A helical surface with exposed leucine and methionine, bordered by charged side chains, poses a double problem: a binder must cover the hydrocarbon while accommodating the charges around it. The site considered here belongs to a Toprim domain-containing protein from a Candidatus Bathyarchaeota archaeon, and the binder is a 116-residue nanobody. All structures and effects on binding are computed, and none has been tested by experiment.

Target sequence: MNLKRDREQAIAELSLLLREAEETVDTVLVEGARDVEALKSLGYRGQIEVISRHEAHTTLAEKVAERGGTVLILSDFDREGKRINREMLLLLESMGVRVEADMRRRIGRLMATLGTRAVEDLDNIAGI

Starting nanobody: EVQLVESGGGQVETGGSLRLSCQASGSLDSIEFVAWFRQRPGKEREFVATIIFETNIITYGSSVKGRFTISRDNAKSTVYLQMNSLKPEDTAVYYCYAKEEDDSSWGQGTQVTVSS

Predicted complex (target, then binder):
Amino acid sequence: MNLKRDREQAIAELSLLLREAEETVDTVLVEGARDVEALKSLGYRGQIEVISRHEAHTTLAEKVAERGGTVLILSDFDREGKRINREMLLLLESMGVRVEADMRRRIGRLMATLGTRAVEDLDNIAGI
Amino acid sequence: EVQLVESGGGQVETGGSLRLSCQASGSLDSIEFVAWFRQRPGKEREFVATIIFETNIITYGSSVKGRFTISRDNAKSTVYLQMNSLKPEDTAVYYCYAKEEDDSSWGQGTQVTVSS
């Protein structure tokens, strides 16, 4: 069983998806500052917004919709993160914002291979 | 595919009111949200109002907030847009848009004309 090779391949594919996101996504939404740090450590240079626990999701969605463009939602892949994703997805789409739901699903599959559902873990896992 | 029919458009003077209806061809039970958009002369289609059915969260575009109200009547499979304090710049074709999990639909549009 070659789990190390499978993890190394998943990390490489994740990096490629982040490069794709830099070209196709205008804003990435994450849950917190540690997620921002994780994505930056993986080399993501695009715009990242934090889904603050102190700001109503409708307020954030309005701000993002005024900015326009395509949004990728990278809340965590646990129950709470999936709930946040669904709420933000419906809000943004109902305001006419394009959301990259397929890219989130692809990242989620790679994170499952890496054994995590938390975005903030990605820099530690990829620290090789 | 759900089919949507808008009605209630027409001509009204500045300061007047109109109520738009968006009737769906079946139950609203499978619909995730309904939104109103409008296309003003020479402009791109723009967001007006939305209602998320799962949560009943309602949001408005900044130019209509405080003047327009979105609501629904499940028994009639209808979403409404109450438009008050109308201005000439509200003149547009108004479209309803409904999203189901795997499908979406636009209505045919209804003309609203606000005279000075």

Numbering is sequential along each chain, and substitutions always refer to the binder. The target's Leu90, Leu91, Ser94 and Met95 form a largely nonpolar patch, initially covered by the binder's Phe33 in CDR1, Thr50, Ile52 and Thr59 in CDR2, and framework residues Phe37 and Phe47. At the edges, binder Glu32 and Glu54 pair with target Arg86, and binder Lys65 with target Glu62. Each variant is compared with the parent sequence, the best design up to that point.

## Variant 1: positions 32, 33 and 59

Following Glu32Ile, Phe33Val and Thr59Arg, predicted binding is greatly reduced. No reliable complex emerges, so new contacts cannot be read. The substitutions remove a charge partner for target Arg86, shrink the side chain over target Leu90 and put a long cation near target Met95; any could be responsible.

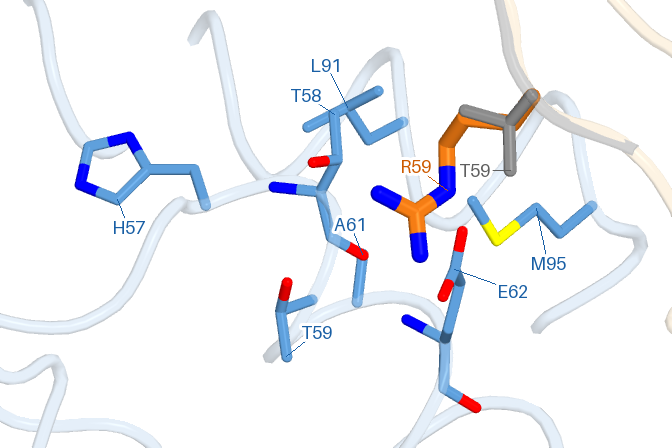
Thr59Arg overlaid on the parent pose near target Glu62, Leu91 and Met95, with the old side chain gray, the new one orange and target residues blue. The close-ups each come from a single predicted structure, whose polar contacts are dashed; the description keeps to bonds found in a majority of the models.

## Variant 2: position 33

With Phe33Gln alone, predicted affinity falls far below the parent's, and the binding mode becomes uncertain. The phenyl ring lies across target Leu90, Glu93 and Ser94, and a flexible, polar amide is probably a poor replacement for that broad face.

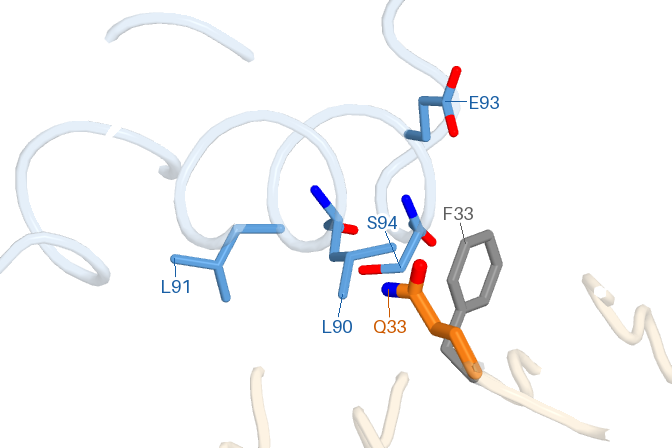
Phe33Gln overlaid on the parent pose beside target Leu90, Glu93 and Ser94.

## Variant 3: position 35

Ala35Ile is flagged for a large predicted loss of affinity. The CDR1 alanine only grazes target Ser94, and the isoleucine variant finds no dependable placement. There may be too little room here for a branched side chain.

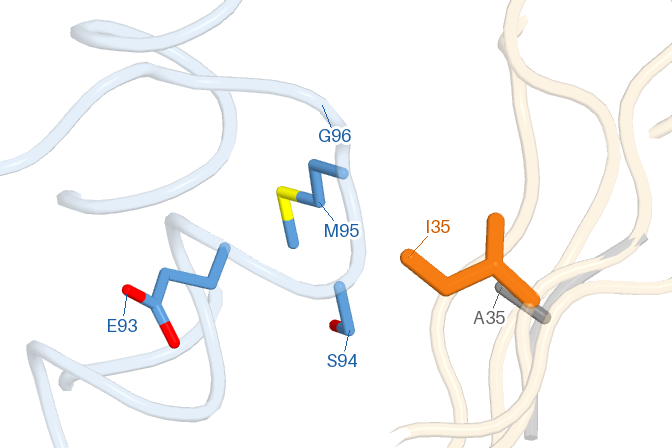
Ala35Ile overlaid on the parent pose near target Ser94 and Met95.

## Variant 4: positions 33, 54 and 57

After Phe33Arg, Glu54Asp and Ile57Val, modeled binding drops steeply, leaving no credible arrangement. Arginine replaces the ring with a charge, aspartate shortens the reach toward target Arg86, and valine trims a marginal CDR2 contact. Losing the ring could suffice, although the effects are not separated.

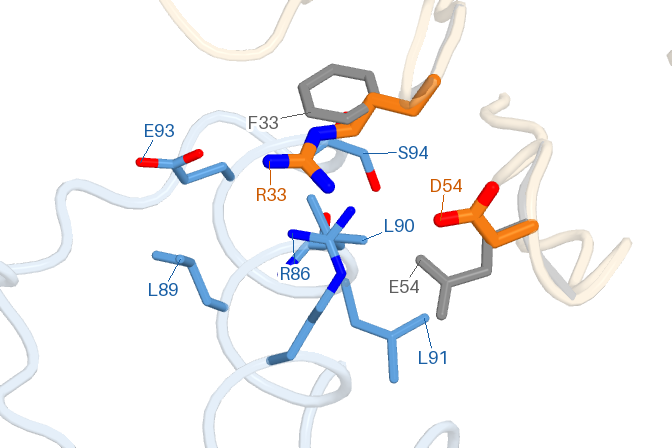
Phe33Arg and Glu54Asp overlaid on the parent pose near target Arg86, Leu90 and Glu93.

## Variant 5: positions 33, 50 and 52

The variant bearing Phe33Asp, Thr50Ile and Ile52Leu has much lower predicted affinity and no well-defined complex. Aspartate would bring negative charge toward target Glu93, isoleucine cannot preserve the hydrogen bond from Thr50 to target Ser94, and leucine reshapes the contact with target Leu90 and Leu91.

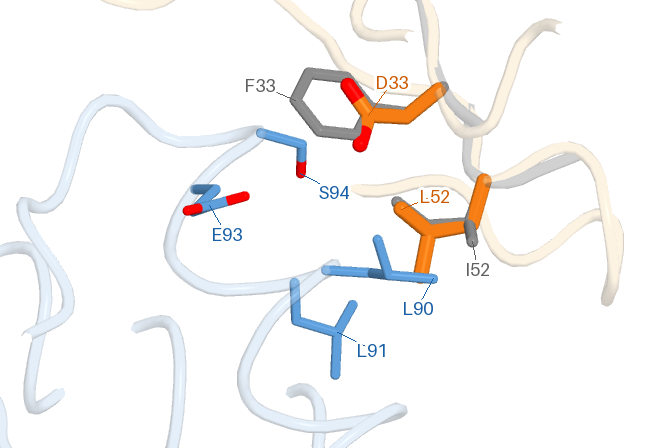
Phe33Asp and Ile52Leu overlaid on the parent pose near target Leu90, Leu91, Glu93 and Ser94.

## Variant 6: positions 33, 50 and 59

Phe33Gln, Thr50Asn and Thr59Phe together signal a large predicted loss, again without a trustworthy pose. Phe33Gln is already damaging alone, so the result shows only that a different polar group at 50 and a ring at 59 do not rescue it.

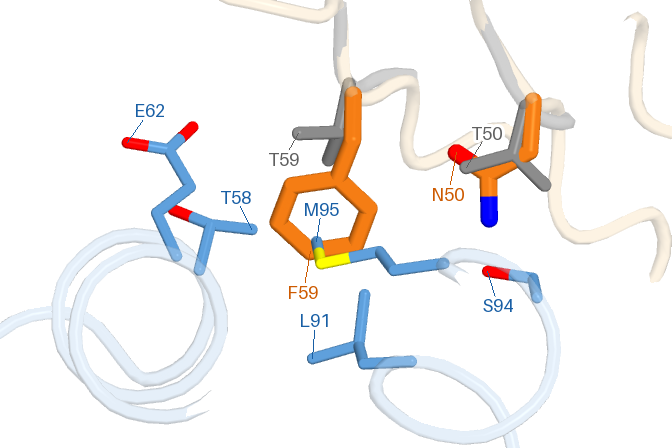
Thr59Phe and Thr50Asn overlaid on the parent pose near target Glu62, Ser94 and Met95.

## Variant 7: position 57

Following Ile57Ala, predicted binding is enhanced. Isoleucine brushes target Thr58, Glu87 and Leu91; alanine stays in light contact with Thr58 and Leu91, while binder Thr59 gains a hydrogen bond to target Glu62. Removing bulk that contributes little may let CDR2 settle more favorably. This variant becomes the parent sequence.

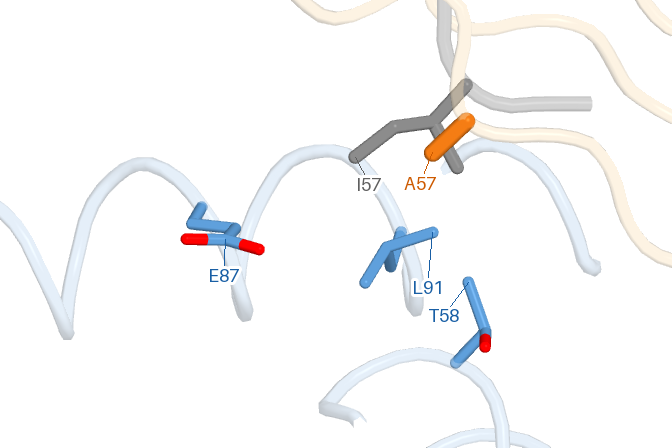
Ile57Ala beside target Thr58, Glu87 and Leu91.

## Variant 8: position 55

With Thr55Leu in CDR2, predicted affinity roughly matches the parent's. Threonine has no persistent contact, whereas leucine rests against target Glu87, Leu90 and Leu91. Binder Ile52 and Glu54 also add contacts, but Phe33 loses target Leu90, so the changes may offset one another. The substitution is not retained at this step.

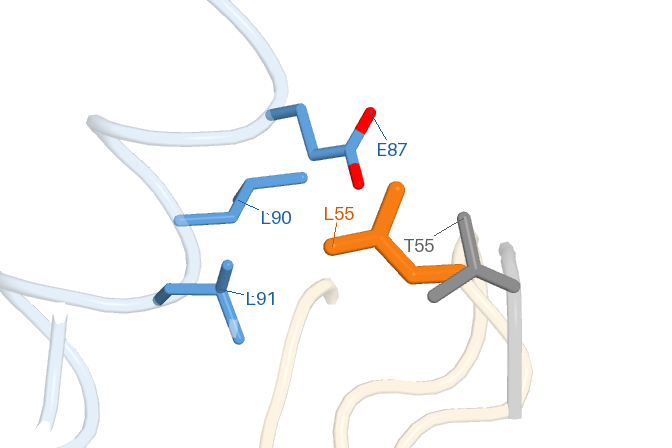
Thr55Leu beside target Glu87, Leu90 and Leu91.

## Variant 9: position 52

Ile52Leu is flagged for a large predicted loss. Both isomers meet target Leu90 and Leu91, so the contacts do not explain the difference. Isoleucine branches nearer the backbone, which may better suit the local shape or the conformation of CDR2.

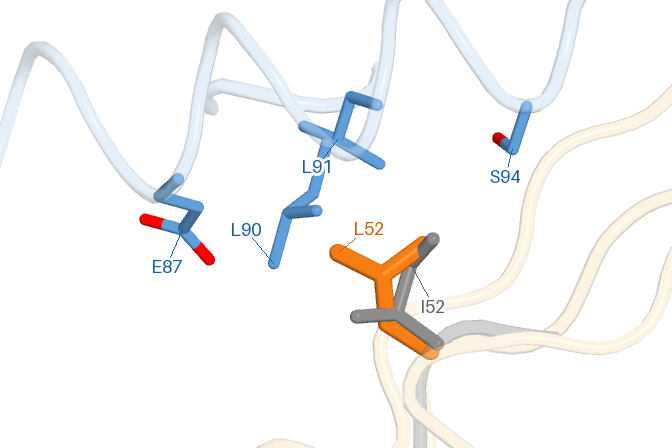
Ile52Leu beside target Leu90 and Leu91.

## Variant 10: positions 32, 33 and 55

After Glu32Leu, Phe33Tyr and Thr55Leu, predicted binding improves. Leu32 gives up the salt bridge to target Arg86 but stays against Leu90. Tyr33 preserves the ring's contacts with target Leu90, Glu93 and Ser94, and Leu55 covers target Glu87, Leu90 and Leu91. Binder Ser62 gains a hydrogen bond to target Glu66, while Thr59 loses its bond to target Glu62.

Unlike in the Thr55Leu single variant, the ring at 33 keeps hold of target Leu90. A fuller nonpolar enclosure of that leucine may explain the gain, but no one substitution can be credited. All three join Ala57 in the new parent sequence.

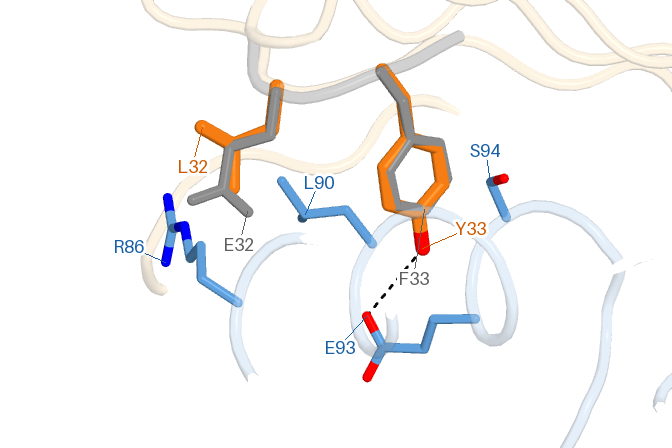
Phe33Tyr and Glu32Leu beside target Arg86, Leu90, Glu93 and Ser94.

## Variant 11: positions 52, 54 and 102

The variant with Ile52Val, Glu54Val and Asp102Glu has about the same predicted affinity as the parent, which stays in place. Val52 only skims target Leu90, Leu91 and Ser94, Val54 forfeits the salt bridge to target Arg86, and position 102 in CDR3 makes no lasting contact with either side chain. The thinner contacts do not explain the tolerance, although valine does preserve isoleucine's β-branching at 52.

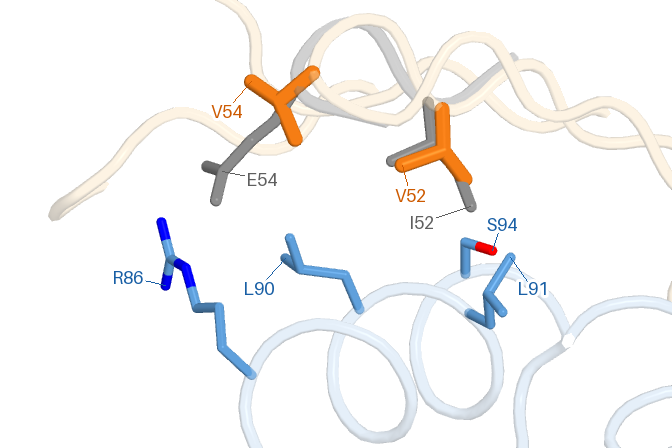
Ile52Val and Glu54Val beside target Arg86, Leu90, Leu91 and Ser94.

## Variant 12: positions 32, 33 and 59

Leu32Thr, Tyr33Arg and Thr59Ile signal a large predicted loss. Both CDR1 positions release target Leu90, and Arg33 retains only target Ser94, to which it hydrogen-bonds. Binder Thr50 loses its own bond to that serine, and binder Glu101 loses the parent's salt bridge to target Arg86. Ile59 extends from target Thr58 to Glu62, Leu91 and Met95, apparently without making up for the disruption.

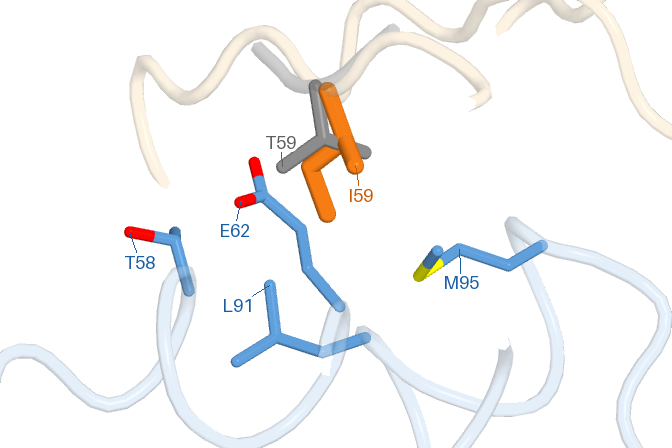
Thr59Ile beside target Thr58, Glu62, Leu91 and Met95.

## Variant 13: position 99

Following Lys99Ile in CDR3, predicted binding is sharply reduced. Lysine only just reaches target Glu93, and isoleucine makes no stable contact. Binder Tyr33 also loses target Glu93, and Phe47 loses target Ser94. The lysine may offer favorable charge near the glutamate or help position neighboring side chains.

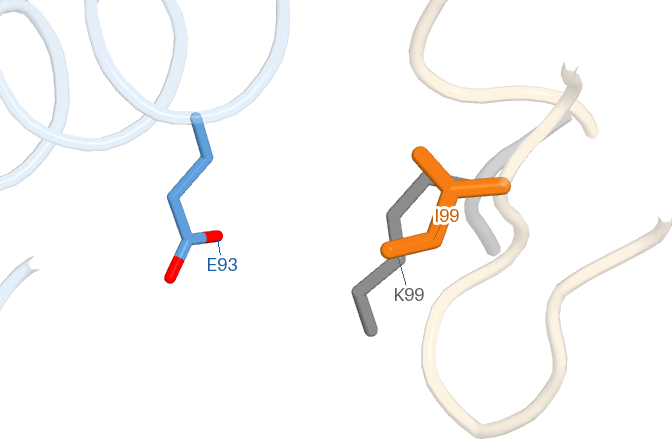
Lys99Ile near target Glu93.

## Variant 14: positions 33, 50 and 59

With Tyr33Thr, Thr50Pro and Thr59Tyr, predicted affinity decreases. Thr33 keeps target Ser94 but leaves Leu90 and Glu93, and Pro50 touches the serine without hydrogen-bonding to it. Binder Ser62 and Lys65 lose their polar links to the target. Tyr59 adds contact with target Leu91 and Met95, and binder Lys99 pairs with target Glu93, but these gains seem insufficient.

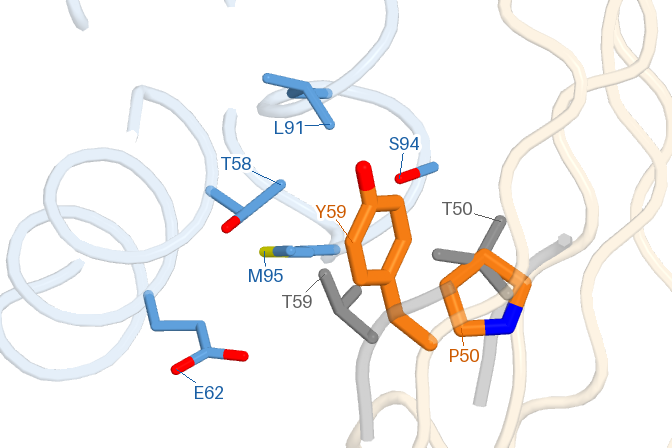
Thr59Tyr and Thr50Pro beside target Thr58, Leu91, Ser94 and Met95.

## Variant 15: positions 32, 52 and 101

Leu32Pro, Ile52Phe and Glu101Gln are flagged for a large predicted loss. Proline scarcely reaches target Leu90, and neutral Gln101 drops the salt bridge to target Arg86. Phe52 meets the same residues as isoleucine, but binder Thr50 shifts its hydrogen bond to the backbone of target Ser94, and Tyr33 and Phe47 shed contacts. The larger ring may displace the interface, though its effect is not isolated.

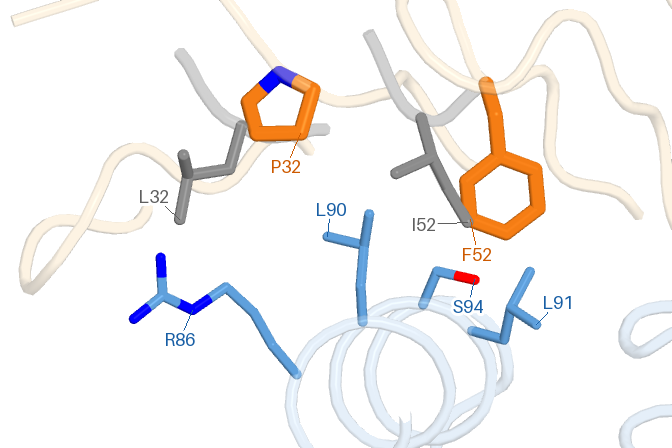
Ile52Phe and Leu32Pro beside target Arg86, Leu90, Leu91 and Ser94.

## What the site asks of a binder

The best design is variant 10, carrying Glu32Leu, Phe33Tyr, Thr55Leu and Ile57Ala. It is predicted to bind far better than the starting nanobody, with a confidently modeled interface.

Final nanobody: EVQLVESGGGQVETGGSLRLSCQASGSLDSILYVAWFRQRPGKEREFVATIIFELNAITYGSSVKGRFTISRDNAKSTVYLQMNSLKPEDTAVYYCYAKEEDDSSWGQGTQVTVSS

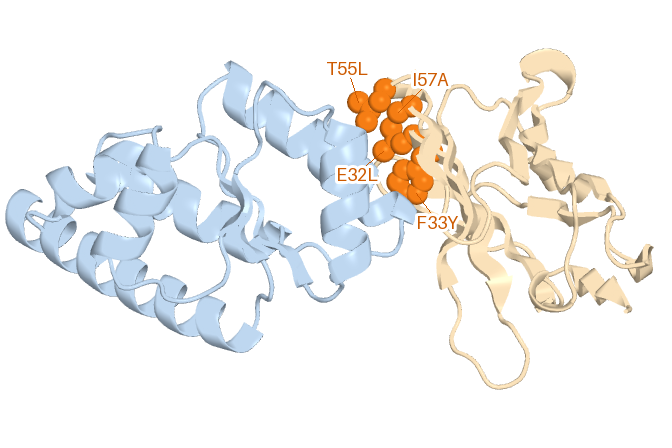
The final complex, with the target pale blue, the binder pale orange and side chains that differ from the start as orange spheres.

The predictions favor nonpolar cover for target Leu90 and Leu91: an aromatic ring at binder position 33, a β-branched aliphatic residue at 52, and leucines at 32 and 55, which help in combination with Tyr33. Binder Phe37 and Phe47, never varied, cover target Met95, and Thr50 supplies a hydroxyl for target Ser94. Small side chains are preferred at binder positions 35 and 57, and lysine at 99.

At the rim, the favored design pairs binder Glu54 and Glu101 with target Arg86, binder Lys65 with target Glu62, and binder Ser62 with target Glu66, although the Glu54 bridge appears dispensable in at least one combination. The predictions argue against losing the ring at 33, placing leucine at 52, enlarging Ala35 to isoleucine or replacing Lys99 with it. Nor do they favor seeking extra contact at 59 at the expense of the cover over target Leu90.